# Designing a minibinder for the ATP synthase epsilon chain

Our target is the chloroplastic ATP synthase epsilon chain from Cyanidium caldarium.

Target sequence: MALTVKVITPDRVVWKKTVEEIILPSSTGQLGILMNHAPLLTALDIGVMRARMVNTWVPLVLLGGFAQIDNNLVTIIVSDAEEVKAIDEEEANKLLAASLANMEKAQSNREKIESMQNLRRARARMQAILSLK

Starting binder: NEDTEVEGTGMTIAQLKKLIARVKKYIALLKKILKTGKKPPTVAMNEDEMKGVVAFAEKLVAKNEKAVAKAKAQ

Folding the sequences together gives this model.
């Protein structure tokens, strides 16, 4: 059983793997894709993609975009993507704490939107790190 | 030349052109849906999400077209 998964940012291919299952952070929730999934074009939220290899789940942080599924090919096009090995856990914890504090301080609508997006990113980074434990 | 890797992308010019063409097809599809209101079941997005994806995808195309042009000029 195999899906071909490509994760692409504006300038590069971040991730290209053959996997058994993928769970995507769809805007309405987690979207599970197995081999022979029907064609689909969907929006992706800021969150963690999980891909199942033979014996492991591999997380990838996605910063929003869209995905197309067709013929066992999952093409994921996002503004940025982060592998967990590139994330410093101590720094991620500090960023999460700062993001929560900024949510409490936000006063304007712009500040509230920005702080919410920053919080979603910080949570996704922590979720990805914790999923490997 | 078409097998030349575009600096910083991990893709050749040929691969990047293929990506651009594919993304342009998504843009055209979504714009047609937004204009006609006829959304196929294979598109799992509401109107605001489709508009957001179009905007993001247009920026992606523009950036990558510049990267191809720069790589060909060198």
């Amino acid at each position: 059983m195999a899906l071909t998964v490509k994760v692409i940012t504006p300038d590069r291919v971040v991730w290209k793997k053959t996997v058994e299952e993928i769970i995507l952070p769809s805007s309405t929730g987690q979207l599970g894709i197995l081999m022979n999934h029907a064609p689909l074009l969907t929006a992706l939220d800021i969150g963690v993609m999980r891909a199942r290899m033979v014996n492991t789940w591999v997380p990838l942080v996605l910063l929003g975009g869209f995905a197309q599924i067709d013929n066992n090919l999952v093409t994921i096009i996002v503004s940025d993507a982060e592998e967990v090995k590139a994330i410093d856990e101590e720094e991620a914890n500090k960023l999460l704490a700062a993001s929560l504090a900024n949510m409490e301080k936000a006063q304007s609508n712009r500040e509230k939107i920005e702080s919410m997006q920053n919080l979603r990113r910080a949570r996704a980074r922590m979720q990805a790190i914790l999923s490997l434990k | 030349n078409e097998d030349t890797e575009v600096e910083g992308t991990g893709m050749t010019i040929a691969q990047l052109k293929k990506l651009i063409a594919r993304v342009k097809k998504y843009i055209a599809l979504l714009k047609k849906i937004l204009k006609t209101g006829k959304k196929p079941p294979t598109v799992a997005m509401n109107e605001d999400e489709m508009k957001g994806v179009v905007a993001f995808a247009e920026k992606l195309v523009a950036k990558n077209e510049k990267a191809v042009a720069k790589a060909k000029a060198q």

Everything we say about binding rests on evaluating predicted structures, so both structures and outcomes are computed, not measured.

## 1. M11N, M45W and K63N

We begin with M11N, M45W and K63N together, and this mutant scores below its parent, the starting design. In the parent, the binder's loop residue Met11 rests against target Val13, Met45 in another loop covers target Leu41, Thr42 and Ala43, and Lys63 on helix 2 forms a salt bridge with target Asp11. The mutant cannot be placed reliably on the target, and we cannot tell which mutation is responsible. We keep the parent.

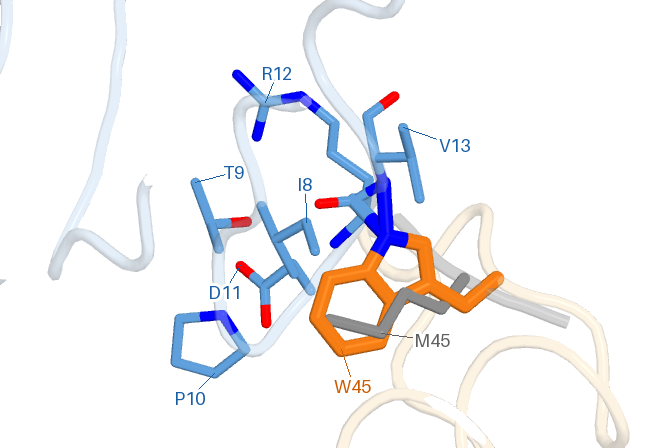
M45W near target Ile8 through Val13, with the parent overlaid on the mutant's pose, the old side chain in gray, the new in orange and target residues in blue. In every panel, a dashed line is a polar contact in that particular model; the discussion ignores those that don't recur across predictions.

## 2. Y26F, A44L and M45K

With Y26F, A44L and M45K, computed binding goes down. The parent's Tyr26, on helix 1, touches target Phe66 and hydrogen-bonds to target Gln68, while its Ala44 backbone bonds to target Leu41 and Thr42. Phenylalanine lacks the tyrosine hydroxyl, and lysine brings a charge to the largely nonpolar site of Met45. Either might hurt, as might the bulkier leucine, but the mutant's placement is too uncertain to say. None is carried forward.

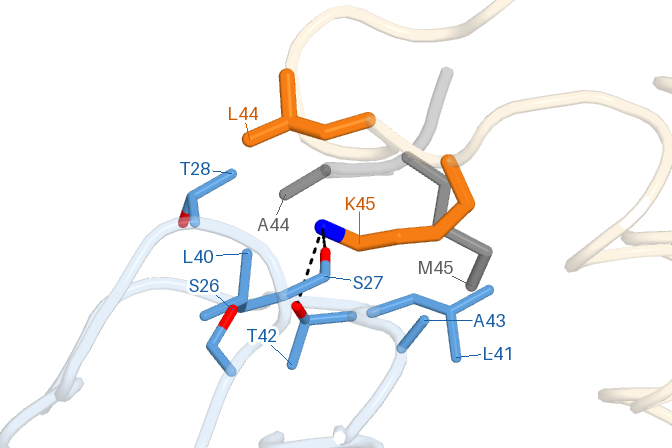
M45K and A44L beside target Ser26 through Thr28 and Leu40 through Ala43.

## 3. L19E

Now take L19E alone: predicted affinity is lower. Leu19, on the binder's helix 1, makes a hydrophobic contact with target Ile8. We have no dependable model of the new contacts, but burying a carboxylate against isoleucine would probably be costly. Leucine stays.

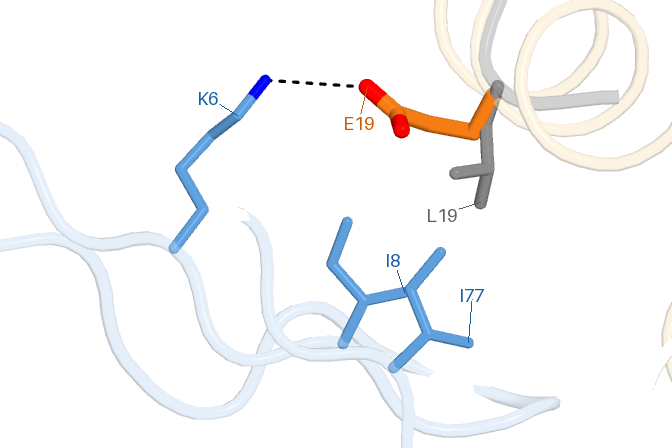
L19E with target Lys6, Ile8 and Ile77.

## 4. F56M

The F56M mutant underperforms in silico. From helix 2, the parent's Phe56 spreads across target Gly65, Phe66, Ile77, Val78 and Ser79, whereas the mutant finds no convincing position on the target. Methionine is also hydrophobic, so we can infer that the broad, rigid ring matters here. We retain phenylalanine.

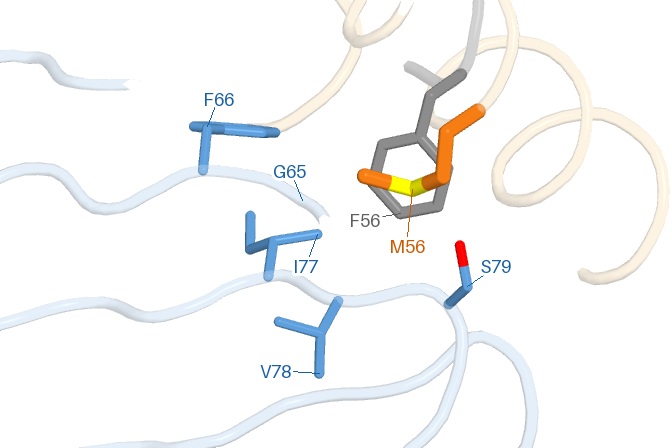
F56M among target Gly65, Phe66, Ile77, Val78 and Ser79.

## 5. T9A

The loop mutation T9A is predicted to be helpful. Before and after, binder residue 9 makes the same hydrogen bond, from its backbone to that of target Val13. Such a bond does not need threonine's side chain, but the contacts leave the gain unexplained. This mutant becomes our parent.

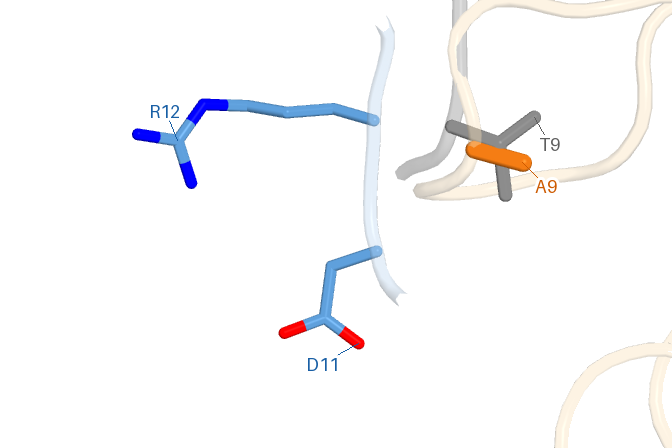
T9A next to target Asp11 and Arg12.

## 6. A44H

Next comes A44H, which scores below the new parent. Like alanine, histidine touches target Leu40 and makes backbone hydrogen bonds to target Leu41 and Thr42. The differences lie elsewhere. Binder Leu30 gains contact with target Leu41, but binder Arg22 loses its hydrogen bond to target Gln68 and its packing against Thr75, and binder Asn64 loses its bond to the backbone of target Pro10. Perhaps the larger side chain nudges the whole binder. We stay with alanine.

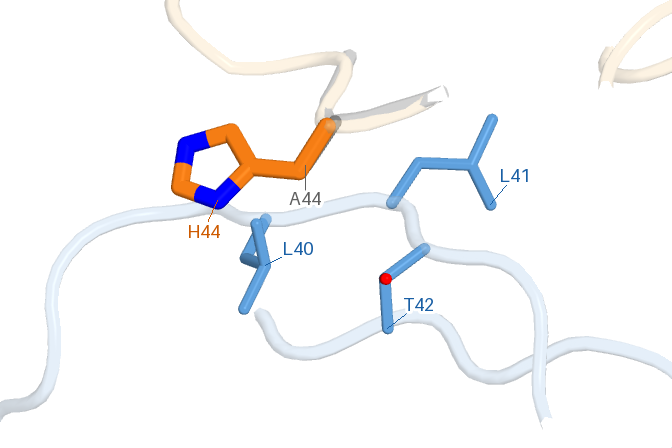
A44H alongside target Leu40, Leu41 and Thr42.

## 7. L60W

With L60W, on helix 2, computed binding goes up by a large margin. Leucine reaches only target Pro10. Tryptophan keeps that contact, extends to target Ile8 and Ile77, and hydrogen-bonds to the backbone of target Thr9. The likely explanation is that the indole offers both a wide nonpolar face and an NH donor, suiting a hydrophobic patch edged by exposed backbone.

Elsewhere, binder Tyr26 and Leu30 now meet target Leu41, and binder Ala57 meets target Phe66, although binder Arg22 no longer leans on target Thr75. We carry L60W forward with T9A.

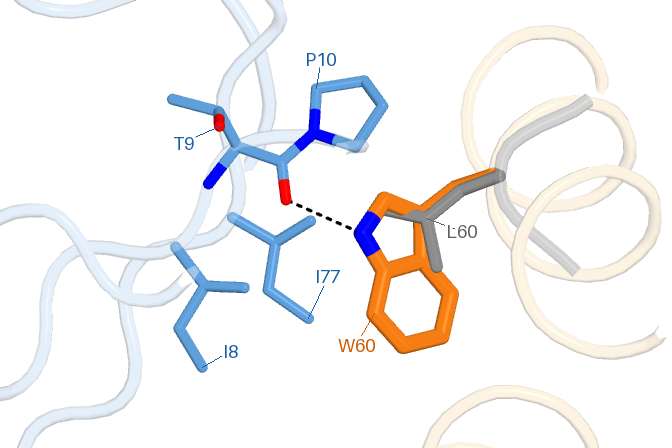
L60W with target Ile8, Thr9, Pro10 and Ile77.

## 8. V23W

For V23W, on helix 1, predicted affinity is far lower. The parent's Val23 sits against target Phe66, and with tryptophan there the complex can no longer be modelled with confidence. Presumably a space that fits valine has no room for an indole. The parent stands.

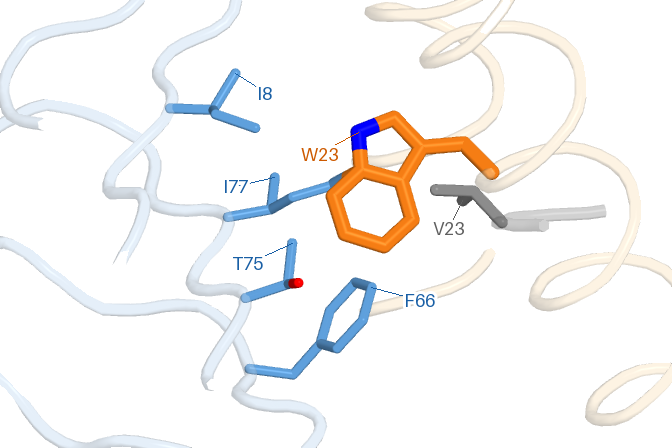
V23W near target Ile8, Phe66, Thr75 and Ile77.

## 9. M45R

M45R is predicted to be very harmful. The parent's Met45 lies along target Leu41, Thr42 and Ala43, and the arginine mutant has no trustworthy binding geometry. Here position 45 changes alone, so we can attribute the loss to it. A flexible, uncharged chain seems to suit this surface much better than a charged one, which also fits the earlier mutant containing M45K. We keep methionine.

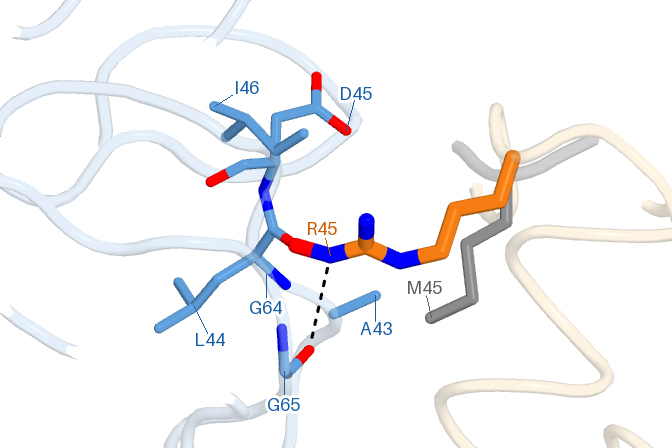
M45R, with the parent overlaid on the mutant's pose, near target Ala43 through Ile46, Gly64 and Gly65.

## 10. M45I, F56T and W60T

Combining M45I, F56T and W60T gives a mutant that scores far below the parent. Think of what the old side chains cover on the target: Met45 spans Leu41 through Ala43, Phe56 the patch around Phe66 and Ile77, and Trp60 the one around Ile8 and Pro10. The new contacts are uncertain, but two small, polar threonines are unlikely to replace two aromatic rings. We cannot separate out isoleucine's effect, and we discard all three.

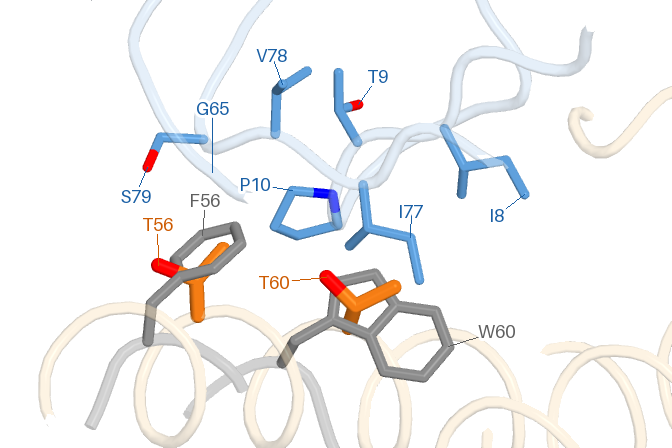
F56T and W60T with target Ile8 through Pro10, Gly65 and Ile77 through Ser79.

## 11. Y26I, T42W and N64Y

Together, Y26I, T42W and N64Y leave computed binding about the same. Binder Ile26 still touches target Leu41, Phe66 and Gln68, but without the hydrogen bond to Gln68. Binder Trp42 keeps the backbone bond to target Leu41, and its packing shifts there from target Pro39. Where binder Asn64 bonds only to the backbone of target Pro10, Tyr64 lies along target Ile8 through Asp11 and bonds to the backbone from Thr9 through Arg12.

Other contacts come and go, including the loss of binder Ala44's hydrogen bond to target Thr42. Gains and losses may cancel, so a richer set of contacts at one residue is no guarantee of progress. The parent is unchanged.

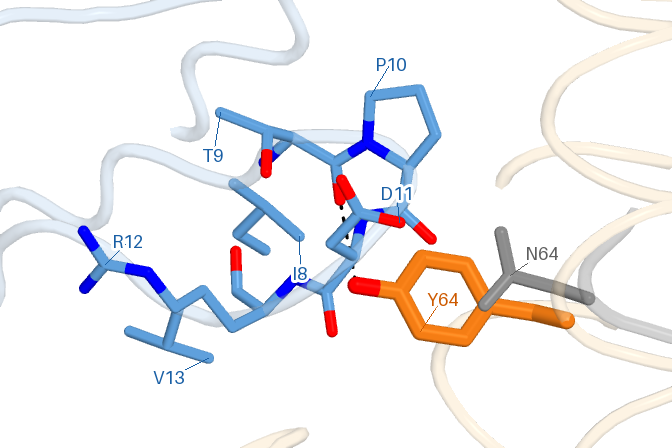
N64Y beside target Ile8 through Val13.

## 12. K63L

K63L is predicted to be harmless, scoring about level with the parent. Leucine still touches target Pro10 but gives up the salt bridge to target Asp11. The contact of binder Leu19 with target Ile8 also disappears, as does the bond from binder Trp60 to target Thr9. The salt bridge apparently contributes little, and Trp60 may owe more to packing than to its hydrogen bond. With nothing gained, we keep lysine.

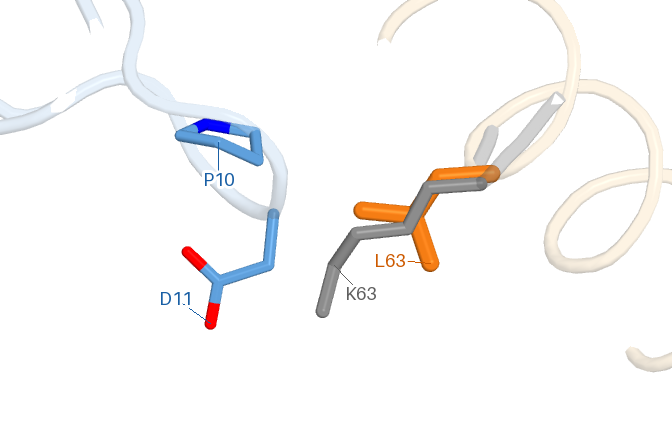
K63L with target Pro10 and Asp11.

## 13. L19W

The L19W mutant underperforms badly in silico. Locally it looks attractive, since tryptophan keeps leucine's contact with target Ile8 and adds target Thr75 and Ile77. But binder Ala9 loses its backbone bond to target Val13 and touches Arg12 instead, binder Arg22 loses its bond to target Thr75, and binder Leu30 leaves target Leu41. Binder Glu7 also comes up against the like-charged target Asp11. The extra bulk probably pushes the interface out of alignment, so Leu19 remains.

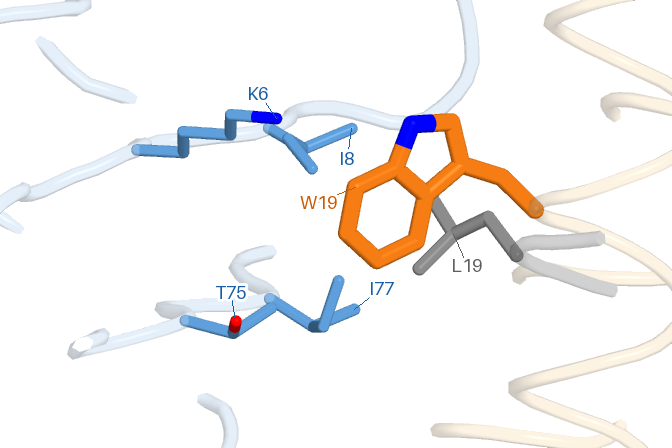
L19W among target Lys6, Ile8, Thr75 and Ile77.

## 14. A9S, Y26V and T42S

With A9S, Y26V and T42S, predicted affinity is slightly higher. Binder Ser9 and Ser42 preserve the backbone bonds to target Val13 and Leu41, respectively, though Ser42 no longer reaches target Pro39. Binder Val26 stays against target Leu41 and Phe66 but lets go of Gln68. Binder Ala44 and Ala57 also lose touch with target Leu40 and Phe66, respectively. These contacts do not account for the small gain, and no single mutation can take the credit. We adopt all three.

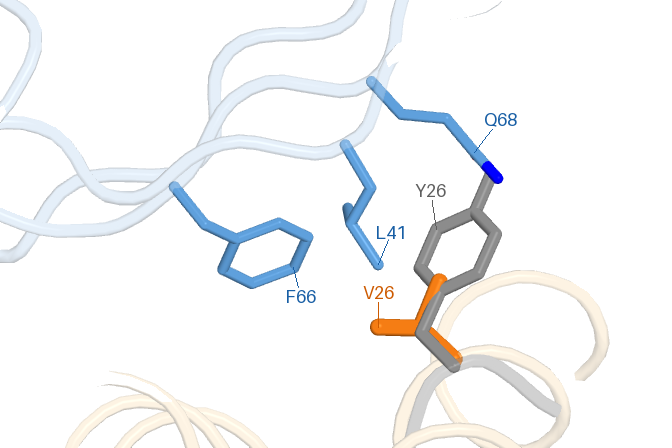
Y26V with target Leu41, Phe66 and Gln68.

## What this target wants from a binder

That last mutant is our best overall, and it far outperforms the starting design in silico. It differs from the start by T9S, Y26V, T42S and L60W.

Final binder: NEDTEVEGSGMTIAQLKKLIARVKKVIALLKKILKTGKKPPSVAMNEDEMKGVVAFAEKWVAKNEKAVAKAKAQ

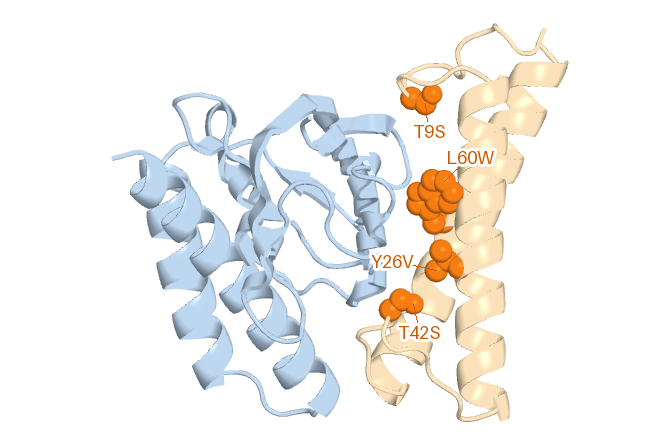
The final complex, with the target in pale blue, the binder in pale orange and the side chains changed by T9S, Y26V, T42S and L60W as orange spheres.

The predictions favor hydrophobic side chains sized to fit the target's strands. On the binder's helix 2, that means aromatics: Phe56 over target Phe66 and Ile77, and Trp60, the largest single gain, against target Ile8, Pro10 and Ile77. On helix 1 it means smaller aliphatic residues, with Leu19 against target Ile8 and Val23 against target Phe66. At binder position 45, methionine is favored along target Leu41 through Ala43.

Binder positions 9, 42 and 44 hold strand edges through backbone hydrogen bonds, and the best model has serine or alanine at each, although a mutant with tryptophan at 42 is tolerated. The hydrogen bond of binder Tyr26 and the salt bridge of binder Lys63 both appear dispensable.

What the predictions disfavor is glutamate at binder position 19, positive charge at 45, tryptophan at 19 or 23, histidine at 44, and loss of the ring at 56. They reward added bulk where there seems to be room for it, and where the rest of the interface stays in place.